Scientist: Which surface of the target does this nanobody cover?

Colleague: A largely acidic patch of a Bacteroidota serine 3-dehydrogenase, where exposed strands run between helices. All structures and binding effects here are computed predictions, not measurements.

Scientist: The target sequence is: MKKAIIVGTTSGIGKGLAELLVEKQYQVGITGRRTERLEALTAQKPDFYISRTFDVTDTKETSDKLDALTAELGGLDLLIICSGTGDENNGLEFAVTISRQ

The starting nanobody is: QVQLVESGGGLVQTGGSLRLSCAASGRTDDIDLMGWFRQAPGKEREFVSSITRSGSYTFYANSVKGRFTISRDNAKNTVYLQMNSLKAEDTAVYYCAAAEYWNRNRNSESLYDYWGQGTQVTVSS

Predicted structure:
Amino acid sequence: MKKAIIVGTTSGIGKGLAELLVEKQYQVGITGRRTERLEALTAQKPDFYISRTFDVTDTKETSDKLDALTAELGGLDLLIICSGTGDENNGLEFAVTISRQ
Amino acid sequence: QVQLVESGGGLVQTGGSLRLSCAASGRTDDIDLMGWFRQAPGKEREFVSSITRSGSYTFYANSVKGRFTISRDNAKNTVYLQMNSLKAEDTAVYYCAAAEYWNRNRNSESLYDYWGQGTQVTVSS
Repeated sequence: MKKAIIVGTTSGIGKGLAELLVEKQYQVGITGRRTERLEALTAQKPDFYISRTFDVTDTKETSDKLDALTAELGGLDLLIICSGTGDENNGLEFAVTISRQ
Repeated sequence: QVQLVESGGGLVQTGGSLRLSCAASGRTDDIDLMGWFRQAPGKEREFVSSITRSGSYTFYANSVKGRFTISRDNAKNTVYLQMNSLKAEDTAVYYCAAAEYWNRNRNSESLYDYWGQGTQVTVSS
């Protein structure tokens, strides 16, 4: 079973990608700042999701937390970063970065 | 670096009630699941209950459903276990535990990296 991490899973795009990857039989590490939204995805499909709440804007801890989540998944085939710099209502650009392993 | 301190254990008669507390300190922002395990003499430690970071999801072992209620106060970083209708088989050391993530294995003690020292609960006739 392939393994993915999506950073920023609680955004509309991040959530949509997580759900698509689960549909494609990935195990998905989901992360972001909106704890309740991560909990809802994980509770709905606990066999496919591992969730961690953390803030990717703290770059000192981001690498360590992604490494830990990768270890809990048992590997990583796909990393997707869905990041933005503000509210969805502010018109800021939304970045999606995809990295295969 | 998370420290967990349990309180509220003691001696109580069958049918009685106790409330356990677990105060968390340190890097509590890293914790996504907290819960309780118990160990009776000569037995392995077993899952009792857990609660998610937001408090929106709670989980219970079958042996305690309907009698125990887990809750949390995020302002105090404290988790509570209200134990009602206590039975002799509930006698154990109760441990608070915390995990930085959760998945389907939320009832397994291997998920939890942080543990308290335990508090004794004794239920007598």

Numbering runs sequentially along each chain, with no antibody scheme. Is Arg27His/Glu100Asp deleterious to binding?

Colleague: No, it is predicted to be about neutral, and is not kept. In CDR1, position 27 loses its salt bridge to target Glu61. In CDR3, the shorter Asp100 only grazes target Arg52, which glutamate paired with. Both bridges seem dispensable here.

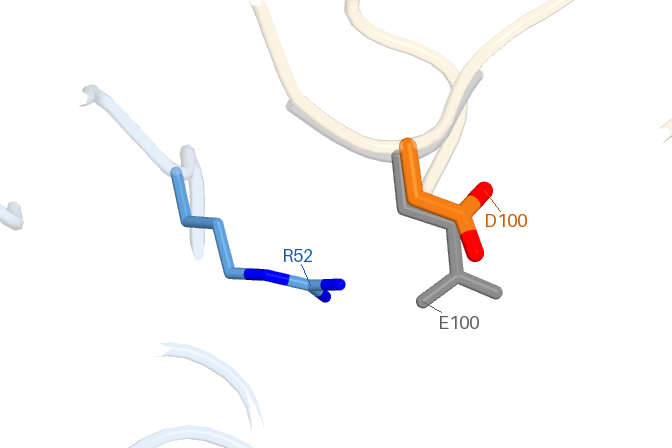
Glu100Asp beside target Arg52, with the old side chain gray, the new one orange and target residues blue. The close-ups each come from a single predicted structure, whose polar contacts are dashed; the discussion ignores those that don't recur across predictions.

Scientist: Does Ser54Lys/Arg104Val improve binding?

Colleague: No, it is a large predicted regression, with no reliable docking. Ser54 in CDR2 hydrogen-bonded to target Glu39, and Arg104 in CDR3 formed a salt bridge with target Asp47. Either edit could be responsible.

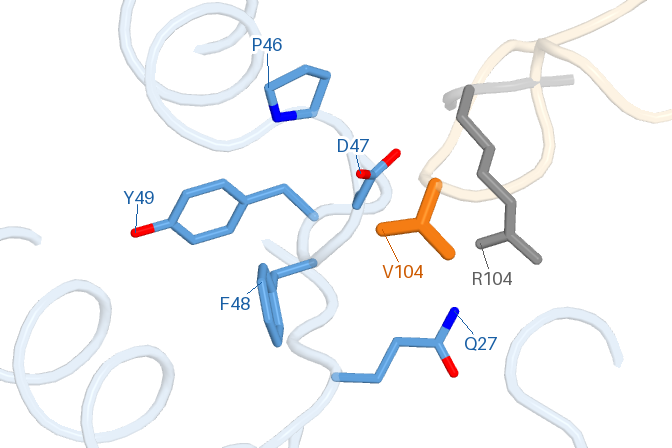
Arg104Val with target Gln27, Pro46, Asp47, Phe48 and Tyr49.

Scientist: Would Tyr57Asn help or hurt?

Colleague: Hurt badly, as modelled, leaving no trustworthy complex. This CDR2 tyrosine lay against target Glu39, Ala40 and Ala43. Asparagine is probably too small and polar to cover that helix face.

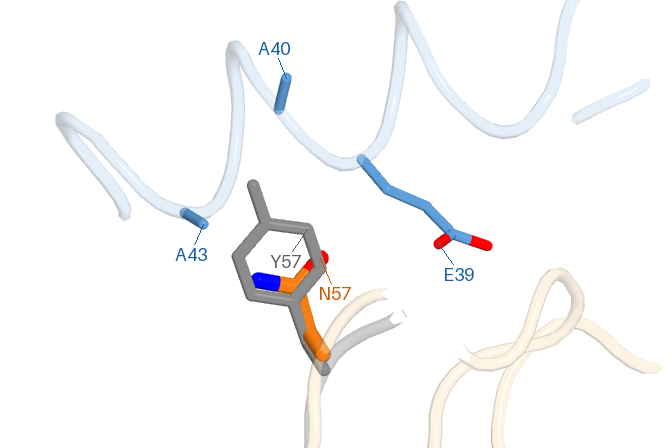
Tyr57Asn with target Glu39, Ala40 and Ala43.

Scientist: Up, down or flat: binding after Tyr101Lys?

Colleague: Up, by prediction, making this the best design so far. Lysine keeps the CDR3 tyrosine's packing on target Ile50, Arg52 and Glu72, and turns a hydrogen bond with Glu72 into a salt bridge. That may outweigh sitting near the positive Arg52.

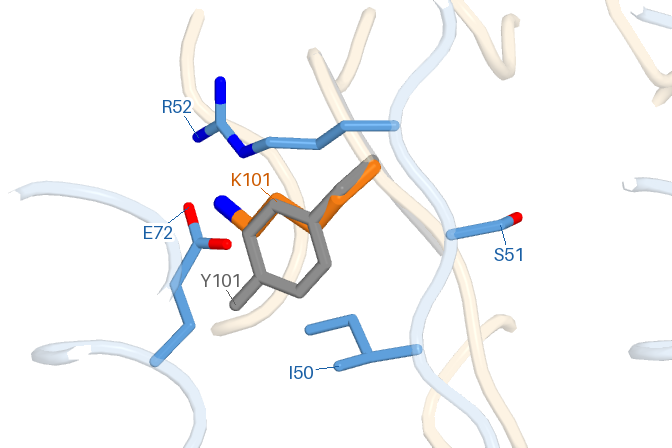
Tyr101Lys with target Ile50, Ser51, Arg52 and Glu72.

Scientist: Is Trp102Phe/Asn103Gly a favourable change?

Colleague: Yes, strongly favourable in the prediction, and both edits join Lys101. Phe102 gives up tryptophan's contact with target Ala43, but still rests on Glu39 and Thr42 and pairs backbones with Ser51. Gly103 drops asparagine's packing on target Ile50. Binder Arg104 gains a hydrogen bond to target Gln27, while Lys101 loses its salt bridge. Smaller residues may let CDR3 settle differently, though neither edit can be credited alone.

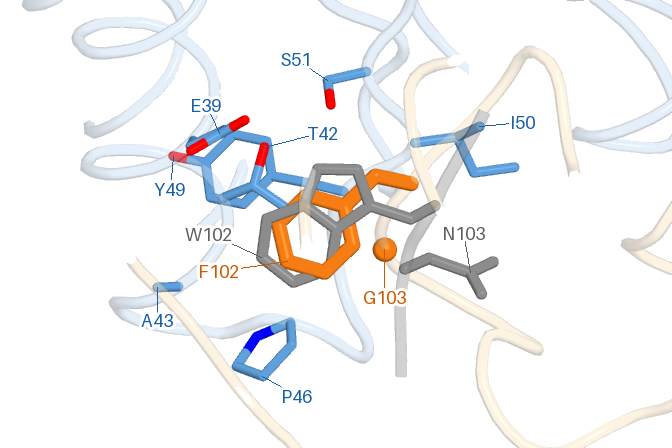
Trp102Phe/Asn103Gly with target Glu39, Thr42, Ala43, Pro46, Tyr49, Ile50 and Ser51.

Scientist: Is Arg104His deleterious?

Colleague: Yes, predicted binding falls. Histidine keeps the backbone bonds to target Pro46 and Tyr49, but loses arginine's contacts with Gln27, Glu72 and Leu73. The short, polar ring may fit this site less well.

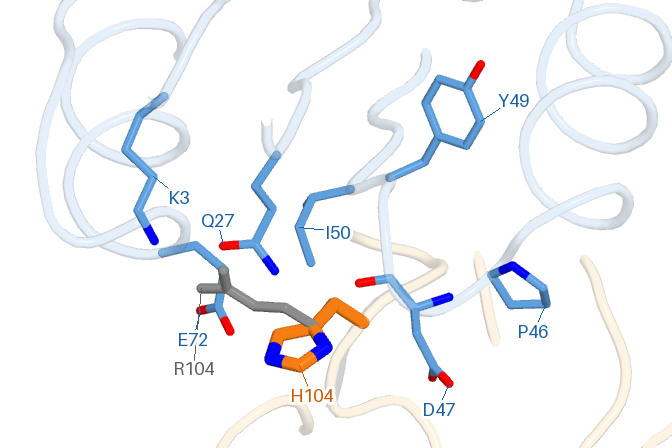
Arg104His with target Lys3, Gln27, Pro46, Asp47, Tyr49, Ile50 and Glu72.

Scientist: Is Thr52His/Gly103Phe an improvement?

Colleague: No, a severe predicted regression, without a dependable binding position. Binder Thr52, in CDR2, hydrogen-bonded to target Glu39, while Gly103 just brushed Thr42, Pro46 and Tyr49. Either new ring could crowd the interface.

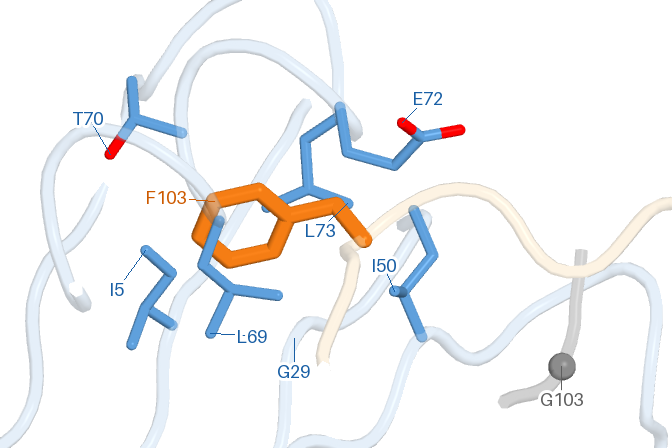
Gly103Phe laid onto the earlier pose, with target Ile5, Ile50, Leu69, Glu72 and Leu73.

Scientist: Does Asp32Asn help or hurt?

Colleague: It is expected to hurt. Asparagine at this CDR1 position keeps both hydrogen bonds to target Thr53 but no longer packs against it. Aspartate's charge may make it the stronger acceptor.

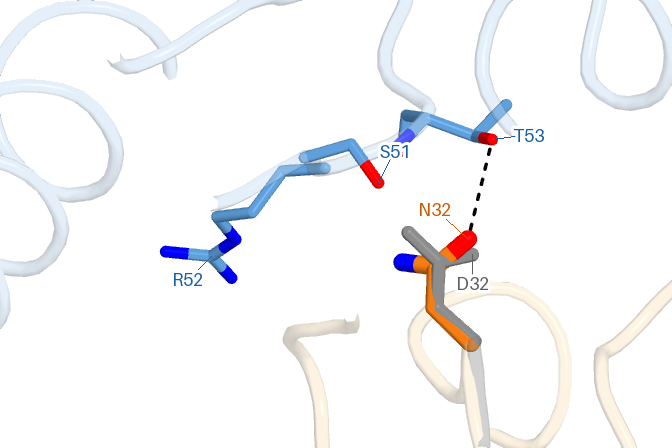
Asp32Asn with target Ser51, Arg52 and Thr53.

Scientist: Which way does binding go with Glu100Lys/Arg106Ile?

Colleague: Far down in the prediction, and the mutant cannot be placed reliably. In CDR3, Glu100 paired with target Arg52, and Arg106 with target Asp47. The edits remove both salt bridges and could set positive charges against each other.

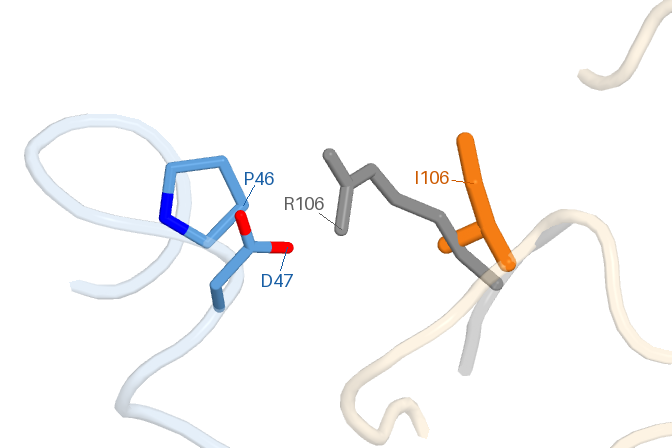
Arg106Ile laid onto the earlier pose, with target Pro46 and Asp47.

Scientist: Is Lys101Met/Arg104Leu favourable?

Colleague: Yes, it is predicted to be, and becomes the best design so far. Met101 keeps lysine's packing and adds target Ala68 and Leu69. Leu104 sheds arginine's side-chain hydrogen bonds and its closeness to the positive target Lys3. It packs on target Gln27, Asp47, Tyr49 and Ile50, with its backbone bonds intact. Nonpolar chains plausibly suit these sites, but their separate contributions are unknown.

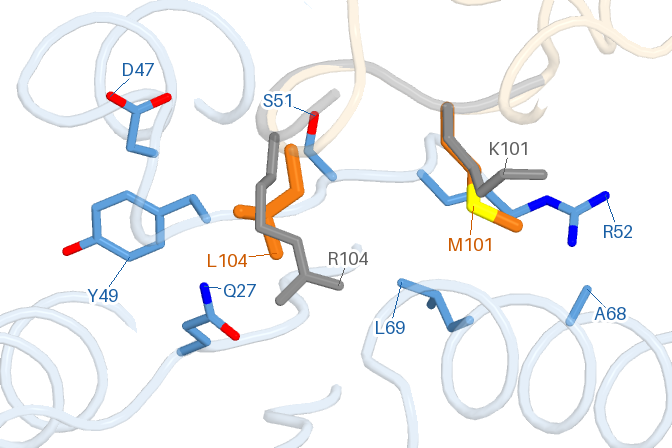
Lys101Met/Arg104Leu with target Gln27, Asp47, Tyr49, Ser51, Arg52, Ala68 and Leu69.

Scientist: Is Asp32Glu/Gly103Lys deleterious?

Colleague: Yes, severely so by prediction, with no credible complex emerging. Asp32 hydrogen-bonded to target Thr53, and Gly103 lightly touched the target around Ile50. Glutamate may overreach, or lysine may lack room.

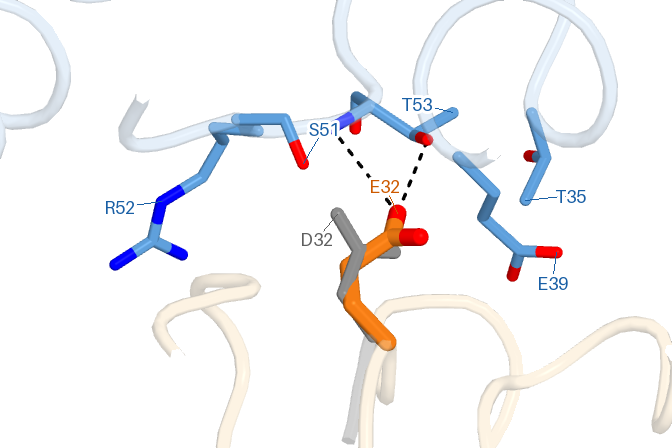
Asp32Glu with target Thr35, Glu39, Ser51, Arg52 and Thr53.

Scientist: Does Thr52Tyr/Arg53Gly improve things?

Colleague: No, modelled binding regresses sharply. Tyr52 touches target Glu39 and Ala43 but lacks threonine's hydrogen bond. Gly53 loses arginine's packing on target Thr35 and Thr53 and its backbone bond to Glu39. The nanobody shifts, and its Asp32 lets go of target Thr53, so the damage extends beyond CDR2.

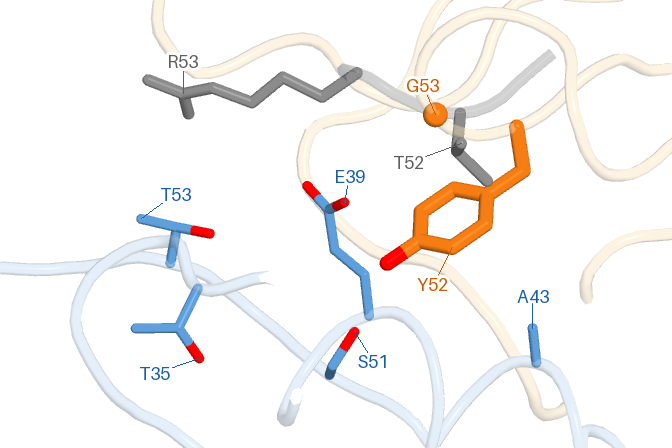
Thr52Tyr/Arg53Gly with target Thr35, Glu39, Ala43, Ser51 and Thr53.

Scientist: Would Ser54Asp/Ser110Arg help or hurt?

Colleague: Hurt greatly, the prediction says, and docking becomes uncertain. Ser54 sat against target Glu36 and Glu39, which would probably repel aspartate. Ser110 in CDR3 only skimmed target Glu72, but arginine there may also contribute.

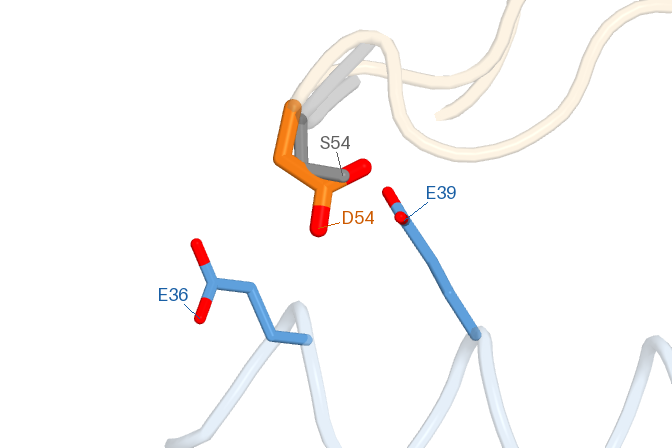
Ser54Asp laid onto the earlier pose, with target Glu36 and Glu39.

Scientist: Up, down or flat after Arg53Lys?

Colleague: Predicted flat, so arginine stays. Lysine loses contact with target Thr53 but keeps the packing on Thr35 and the backbone bond to Glu39, which appear to be enough.

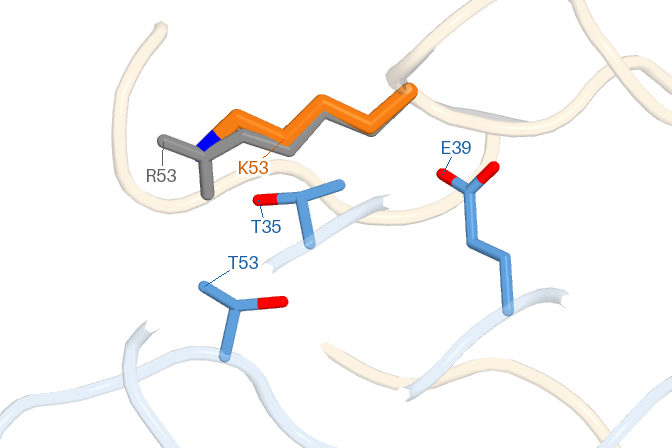
Arg53Lys with target Thr35, Glu39 and Thr53.

Scientist: Is Tyr57Pro favourable?

Colleague: No, highly unfavourable as computed, with no convincing placement. Like asparagine, proline probably cannot replace the ring's cover of target Glu39, Ala40 and Ala43, and it may also distort CDR2.

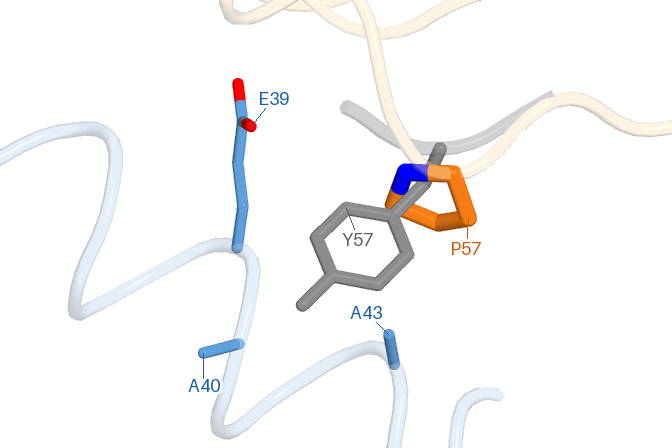
Tyr57Pro laid onto the earlier pose, with target Glu39, Ala40 and Ala43.

Scientist: Is Thr52Ser deleterious?

Colleague: No, it is neutral in the prediction, and threonine stays. Serine retains the hydrogen bond and packing with target Glu39, suggesting the hydroxyl matters more than the methyl. Elsewhere, binder Asn105 gains contact with target Glu72, while binder Asp30 loses its salt bridge to Lys65.

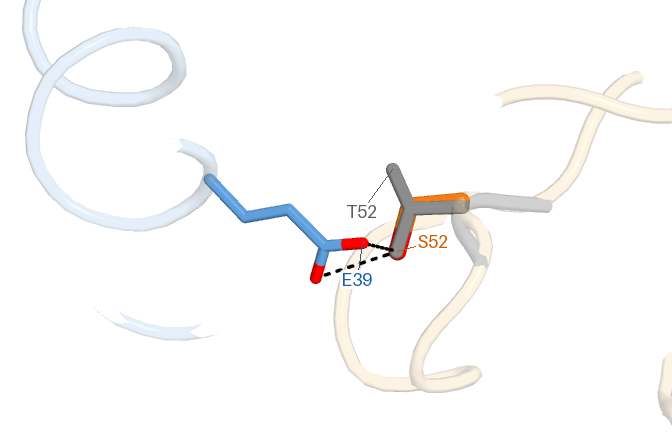
Thr52Ser with target Glu39.

Scientist: Does Phe102Glu represent an improvement?

Colleague: No, a large predicted regression, with no well-defined complex. Phenylalanine lay on target Glu39 and Thr42. Glutamate removes that ring and would bring a negative charge beside Glu39.

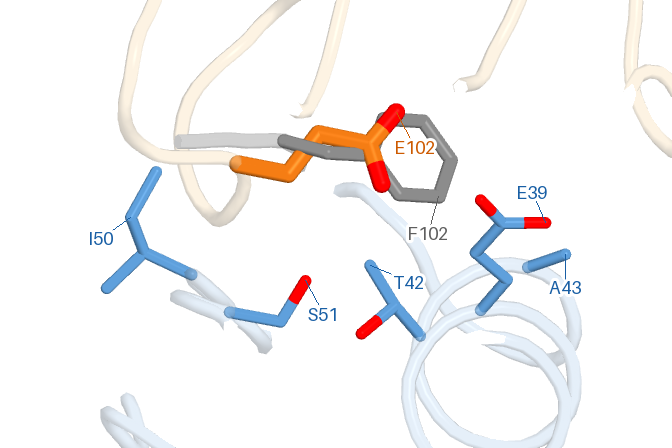
Phe102Glu laid onto the earlier pose, with target Glu39, Thr42, Ala43, Ile50 and Ser51.

Scientist: Which design is best overall?

Colleague: The one carrying Tyr101Met/Trp102Phe/Asn103Gly/Arg104Leu, confidently modelled and predicted to bind far better than the start: QVQLVESGGGLVQTGGSLRLSCAASGRTDDIDLMGWFRQAPGKEREFVSSITRSGSYTFYANSVKGRFTISRDNAKNTVYLQMNSLKAEDTAVYYCAAAEMFGLNRNSESLYDYWGQGTQVTVSS

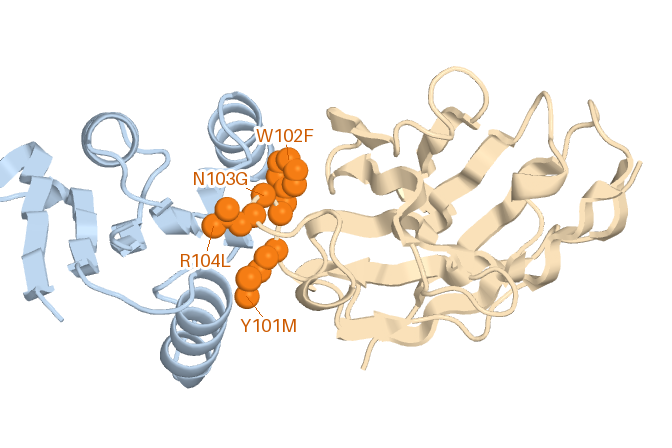
The whole final complex, with the target pale blue, the binder pale orange and side chains differing from the start as orange spheres.

Scientist: What does this target want from a binder?

Colleague: The predictions favor a CDR3 that bonds through its backbone to target Pro46, Tyr49 and Ser51, with methionine at 101, phenylalanine at 102, glycine at 103 and leucine at 104. Around target Glu39, they favor a small hydroxyl at binder 52 and 54, arginine or lysine at 53, and tyrosine at 57. Binder Asp32 suits target Thr53, while Glu100 and Arg106 complement target Arg52 and Asp47.

They argue against acids near target Glu39, replacing binder Tyr57 with small residues, and histidine at 104. Bulk at binder 52 or 103 also looks risky, though that evidence comes only from paired edits.